An arginine on a strand of the sulfurtransferase DsrE stood out at the binding site, supplying the only salt bridge to the starting nanobody on a surface rich in aromatic and aliphatic side chains. All structures and binding outcomes described here were computed, and none was measured.

Target sequence: MKFAIALFCAAHAPSSRRALLFAQAALAGGHEIVRLFFYQDGVYSASNAIVAPQDEQDIARQWREFVSAHQLDSVVCIAAALRRGVLNQDEATRYQRSAVSLEAPWELSGLGQLHDAAQAADRLICFGGP

Starting nanobody: QVQLQESGGGLVQAGGSLRLSCTYSGQTSGIRVMGWFRQAPGKERETVATILTFIGVTQYADAVKGRFTISRDNAKDTVYLEMNSLKPEDTAVYYCASSDSGDLGGDFTNWGQGTQVTVSS

This is the structural model for those sequences.
Amino acid sequence: MKFAIALFCAAHAPSSRRALLFAQAALAGGHEIVRLFFYQDGVYSASNAIVAPQDEQDIARQWREFVSAHQLDSVVCIAAALRRGVLNQDEATRYQRSAVSLEAPWELSGLGQLHDAAQAADRLICFGGP
Amino acid sequence: QVQLQESGGGLVQAGGSLRLSCTYSGQTSGIRVMGWFRQAPGKERETVATILTFIGVTQYADAVKGRFTISRDNAKDTVYLEMNSLKPEDTAVYYCASSDSGDLGGDFTNWGQGTQVTVSS
């Protein structure tokens, strides 16, 4: 089965951990993840500037490691990221900002990548959000 | 409780078009996904199209891709199905449904009464 997964909540929200566990189980079960898409507060999972408190799991790091280990197609919504101050080098340069908090493996792109993933997948599953 | 009301069904010639509407009311704040389903006589109900109401992401059954379009108007609490290039095999009762789950392929918990669409050859 082909899954697309969308995450709308920050790394420390319970739904982010549930999404990570689901994604891990899907690959362990022999399924495919065609795309991970991080939108709204989900874009914070890609920020290298967020520090987990000592007594909490570092879910953002776990996402980065998971995506890298499986070479997953992982997209952070560019509009949501810009609005939240999550910039890669190209966007920081483009908007004349000094802070860069987004790096590999995360790709900035538009909401069209989520629409495309929904067409390619058998199931789209969204975690967190309104 | 969520209440769903379909409208816009009818008789149309093959190749024609129809637009279905579904207005939802009641305790709608939990709705994450809206969908259109259909059931022809003697067949199981099948998914036609679904939409994530928050951001408008859609999924379609293969049989309707390119011909049908699901859309929503959140200001009017209404979901539409534009059906073009209709074929006799599109004849069915069409149902609107809602889900509180973020799974576009998951279970739907609230259903409308259905509206008949008949496509004559």

Residues were numbered sequentially along each chain, without an antibody scheme. All edits were to the binder, whose starting design was the first running best.

## Variant 1

The edits were tyrosine in place of Ile55, which lay against target Phe8 and Tyr39 from CDR2, and tryptophan in place of Gly105, which grazed target Arg123 from CDR3. With both in place, the binder was predicted to fall far short of the running best. No reliable pose emerged, and either larger side chain may have crowded the interface.

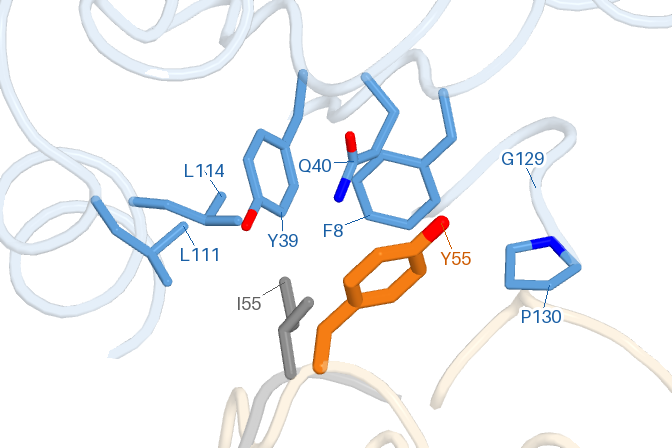
Tyrosine (new, orange) in place of Ile55 (old, gray), with target residues (blue) including Phe8, Tyr39 and Leu111. Dashes in these pictures mark polar contacts in a single prediction; only those that persist from model to model count as bonds in the text.

## Variant 2

CDR3 received glutamate in place of Asp103 and threonine in place of Leu104. Asp103 had paired with target Arg123 and touched Ile125, while Leu104 met target Leu124 through packing and a backbone hydrogen bond. Predicted binding was far worse than for the running best. The pose was uncertain, but a longer acid or a smaller, polar neighbour could have disturbed the pairing with this strand.

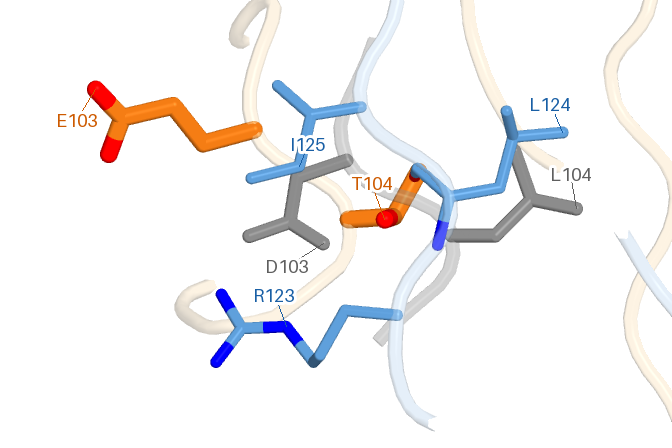
Glutamate and threonine in place of Asp103 and Leu104, overlaid on the earlier pose beside target Arg123, Leu124 and Ile125.

## Variant 3

Tyrosine in place of Arg32 (CDR1) accompanied alanine in place of Thr58 (CDR2). Arg32 had hydrogen-bonded to the target backbone at Gly128 and Pro130, and the Thr58 backbone to target Gln119. The variant was modelled as probably a much poorer binder. It could not be placed confidently; losing arginine's reach to the target's chain end was one possible cause.

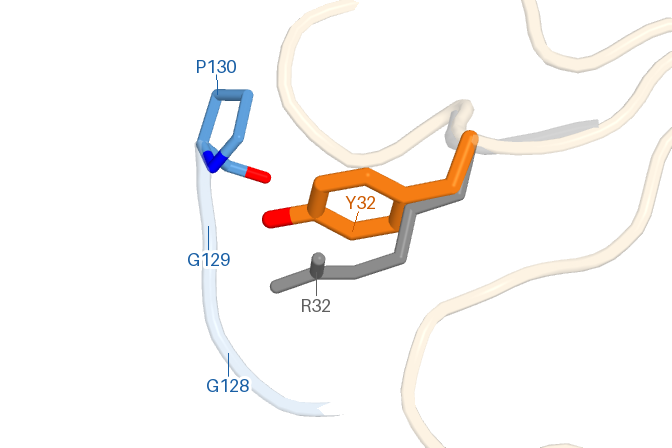
Tyrosine in place of Arg32, overlaid on the earlier pose near target Gly128 to Pro130.

## Variant 4

Serine in place of Arg32 and glycine in place of Ile55 altered the residues contacting the target's chain end and its Phe8 and Tyr39, respectively. Benchmarked against the running best, the variant ranked far lower for predicted binding. No dependable pose was found, perhaps because two contacting side chains were shortened together.

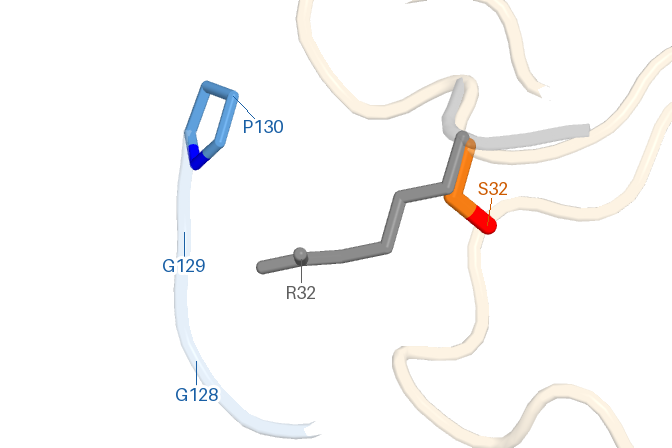
Serine in place of Arg32, overlaid on the earlier pose near target Gly128 to Pro130.

## Variant 5

CDR3 took isoleucine in place of Leu104, the partner of target Leu124, and asparagine in place of Gly106, which brushed target Arg123. With these edits, the binder was expected to underperform the running best. Its contacts were unresolved, though branching near the backbone or losing glycine's flexibility might have strained the loop.

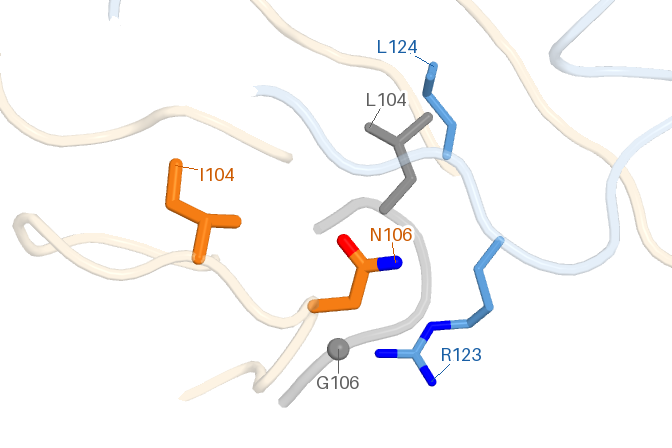
Isoleucine and asparagine in place of Leu104 and Gly106, overlaid on the earlier pose beside target Arg123 and Leu124.

## Variant 6

Glutamine in place of Leu104 and alanine in place of Gly105 changed residues adjoining target Leu124 and Arg123. Computed binding was worse than for the running best. The binder adopted a different pose, with Gln104 against target Ala79 and Ala105 making no lasting contact. A polar amide may have suited target Leu124 less well than leucine did.

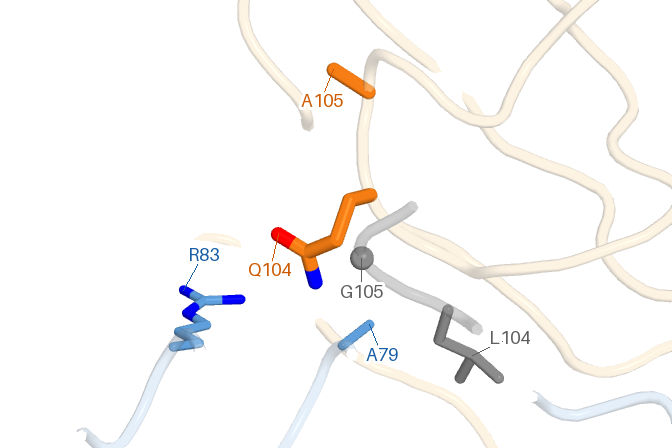
Glutamine and alanine in place of Leu104 and Gly105, with the old binder overlaid on the new pose near target Ala79 and Arg83.

## Variant 7

CDR2 received leucine in place of Ile55, which rested on target Phe8 and Tyr39, and aspartate in place of Gly56, which skimmed target His115. The prediction indicated a probably better binder, and it became the running best. Leu55 kept both aromatic contacts and added target Leu111, and the Asp56 backbone hydrogen-bonded to target His115, although binder Leu52 lost target Phe8. Leucine's shape may have filled the hydrophobic patch better, but neither edit was tested alone.

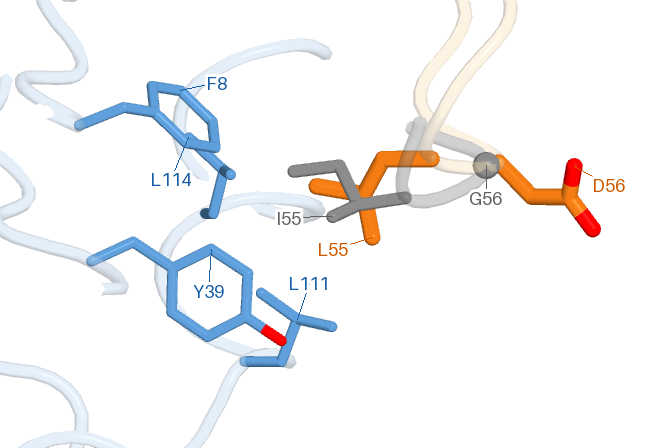
Leucine and aspartate in place of Ile55 and Gly56, with target Phe8, Tyr39, Leu111 and Leu114.

## Variant 8

The sole edit was valine in place of Leu52, a CDR2 residue touching target Cys126. Against the running best, the variant ranked far lower for modelled binding. It had no well-defined pose. Since valine is also hydrophobic, the position appeared to need leucine's length or shape.

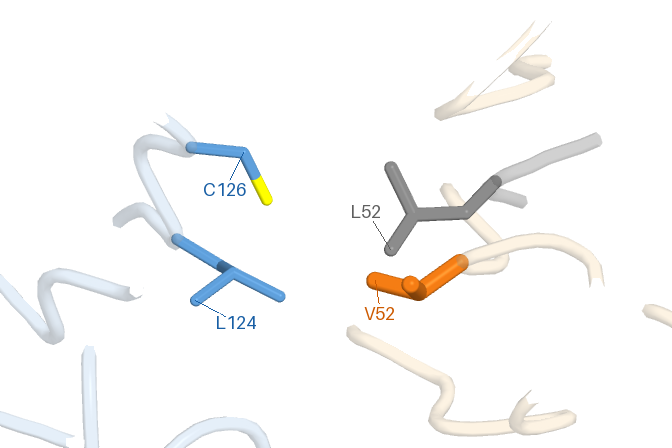
Valine in place of Leu52, with target Leu124 and Cys126.

## Variant 9

Glycine in place of Asp56, whose backbone had bonded to target His115, came with aspartate in place of Thr109, a CDR3 residue without persistent target contact. So edited, the binder was predicted to outbind the running best by a wide margin, and replaced it. Gly56 only grazed target His115 and Asp109 made no steady contact, but binder Leu52 regained target Phe8 and binder Arg32 packed against target Pro130. Glycine may have relaxed CDR2, although the contacts did not explain so large a gain or show which edit produced it.

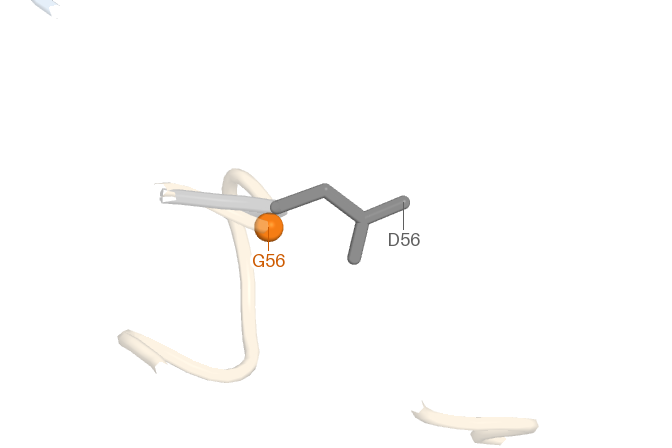
Glycine in place of Asp56, with no target residue near enough to be drawn.

## Variant 10

The edits were tyrosine in place of Gly56, lightly touching target His115, and isoleucine in place of Thr58, whose backbone bonded to target Gln119. Relative to the running best, predicted binding was far worse. No trustworthy pose resulted, and the added bulk may have distorted CDR2.

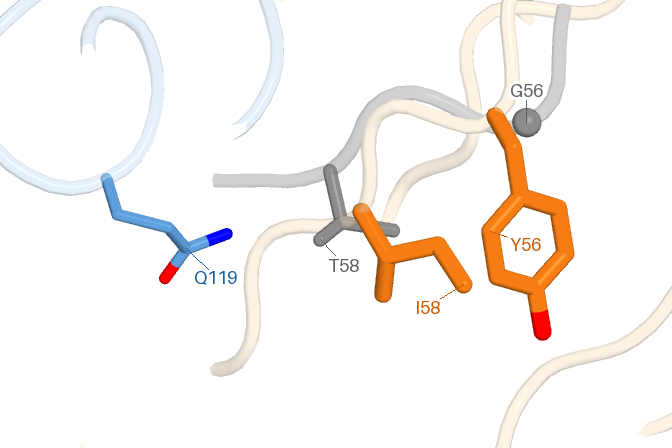
Tyrosine and isoleucine in place of Gly56 and Thr58, with target Gln119.

## Variant 11

Proline in place of Leu52, which contacted target Phe8 and Cys126, accompanied asparagine in place of Gly105, which skirted target Arg123 and Leu124. The calculation marked this as probably a much weaker binder. Its placement was uncertain; proline could have both removed packing and constrained the backbone.

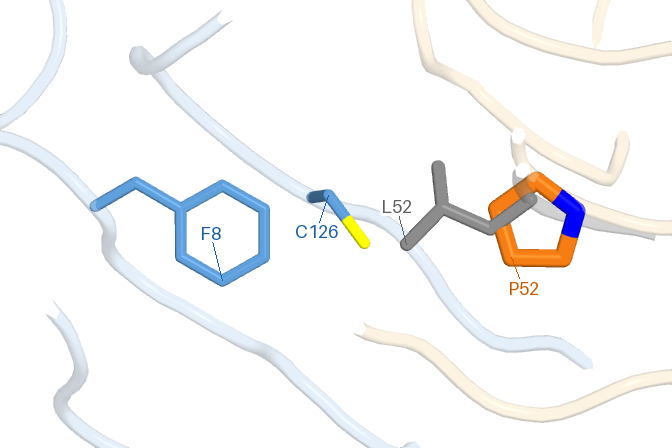
Proline in place of Leu52, overlaid on the earlier pose with target Phe8 and Cys126.

## Variant 12

The single edit was asparagine in place of Thr58, which had hydrogen-bonded to target Gln119 through its backbone. Benchmarked against the running best, the variant ranked higher for predicted binding and was carried forward. Asn58 retained that bond and added a side-chain hydrogen bond to the same glutamine, an amide pairing that plausibly explained the gain.

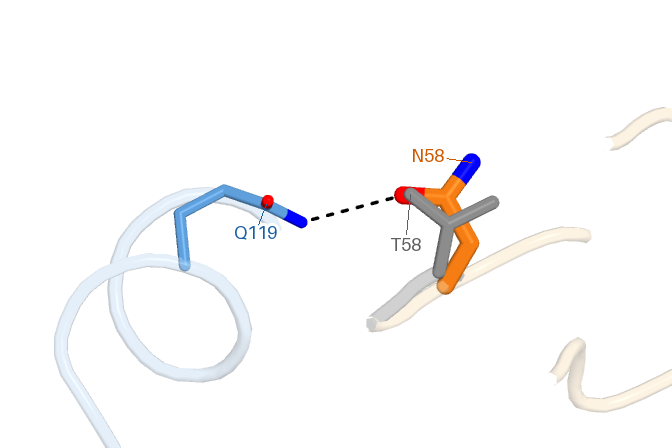
Asparagine in place of Thr58, with target Gln119.

## Variant 13

This variant carried alanine in place of Val57, nestled in CDR2 against target Leu114, His115 and Leu124, and isoleucine in place of Gly105, bordering target Arg123 and Leu124. With both present, the binder was expected to trail far behind the running best. No pose was secure. Alanine may have left a cavity, or isoleucine crowded the target strand.

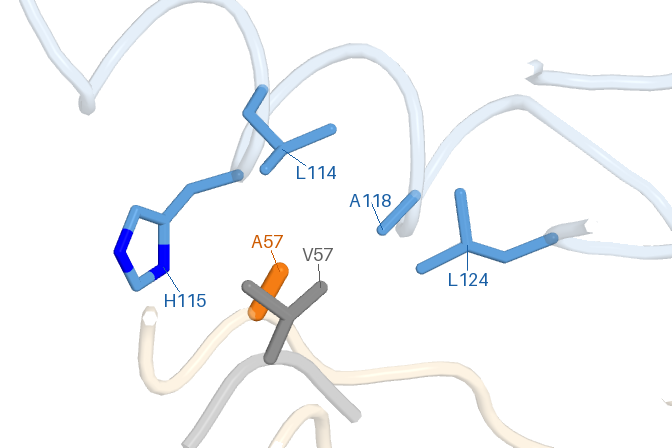
Alanine in place of Val57, with target Leu114, His115, Ala118 and Leu124.

## Variant 14

Glycine in place of Arg32, bonded to the backbone of target Pro130, was combined with aspartate in place of Asn58, doubly bonded to target Gln119. Computed binding fell far below that of the running best. Contacts could not be assigned, but both edits removed side-chain hydrogen-bond donors, a plausible cause.

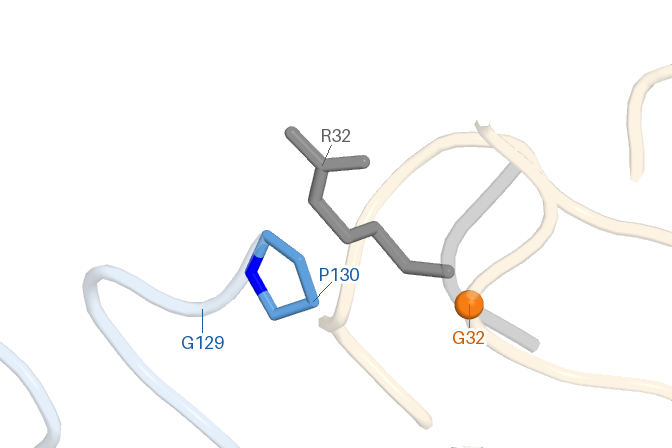
Glycine in place of Arg32, with target Gly129 and Pro130.

## Variant 15

Asparagine in place of Val57, which met target Leu114, His115 and Leu124, joined tyrosine in place of Gly102, a CDR3 residue paired backbone to backbone with target Cys126. The result was modelled as probably a far worse binder. With no reliable pose, a buried polar group and obstructed backbone pairing both remained possible reasons.

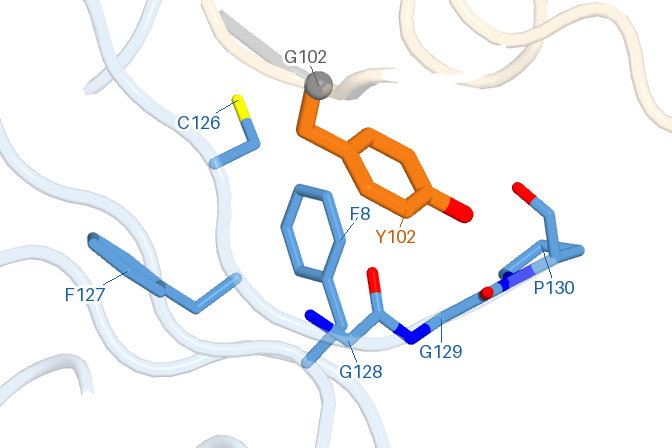
Tyrosine in place of Gly102, overlaid on the earlier pose with target Phe8 and Cys126 to Pro130.

## Variant 16

The edits were arginine in place of Phe54, whose ring in CDR2 contacted target Phe8, Tyr39, Gln40 and Pro130, and glutamate in place of Gly102, the backbone partner of target Cys126. Against the running best, the variant ranked far lower for predicted binding. Its pose was undetermined, and either charge may have been ill suited to this largely nonpolar region.

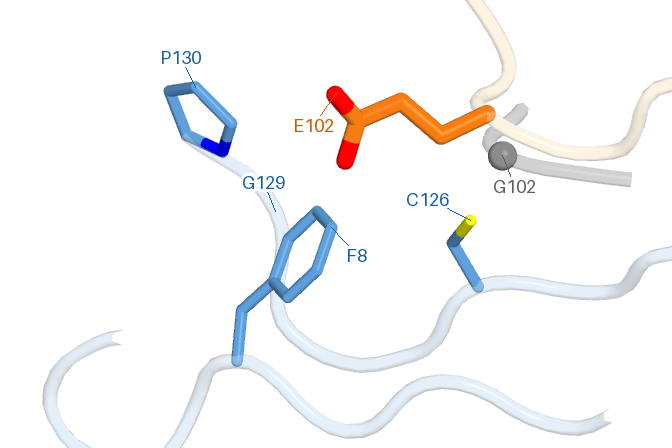
Glutamate in place of Gly102, with target Phe8, Cys126, Gly129 and Pro130.

## Final design

Variant 12 was the overall best, with predicted binding far above the start and a confidently modelled interface. It carried leucine in place of Ile55, asparagine in place of Thr58 and aspartate in place of Thr109.

Final sequence: QVQLQESGGGLVQAGGSLRLSCTYSGQTSGIRVMGWFRQAPGKERETVATILTFLGVNQYADAVKGRFTISRDNAKDTVYLEMNSLKPEDTAVYYCASSDSGDLGGDFDNWGQGTQVTVSS

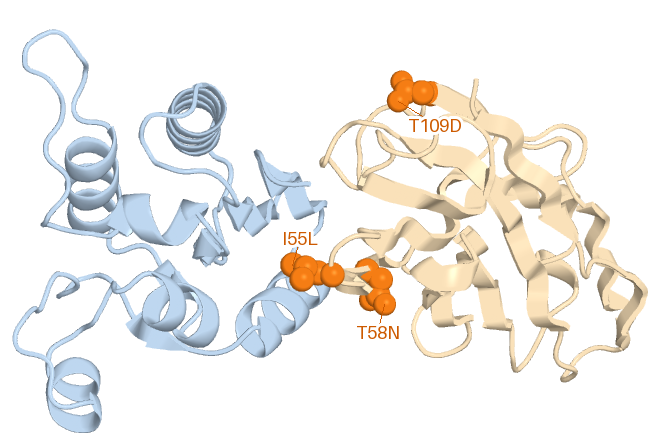
The final complex, with the target pale blue, the binder pale orange and side chains differing from the start as orange spheres.

The predictions favored a hydrophobic CDR2, with binder Leu52, Phe54, Leu55 and Val57 covering the target surface around Phe8, Tyr39, Leu111 and Leu114. Alongside it, binder Gly102 and Leu104 paired with the target strand's backbone, and the acidic Asp103 met target Arg123. Hydrogen-bond donors completed the interface: binder Asn58 to target Gln119, and binder Arg32 and Gln59 to the target backbone. The role of binder Asp109 remained unexplained.

Single edits supported only leucine over valine at binder position 52 and asparagine over threonine at 58. More tentatively, the paired edits argued against shrinking the hydrophobic side chains or making them polar, placing tyrosine at 55, removing Arg32, and adding bulk at binder glycines 56, 102, 105 and 106.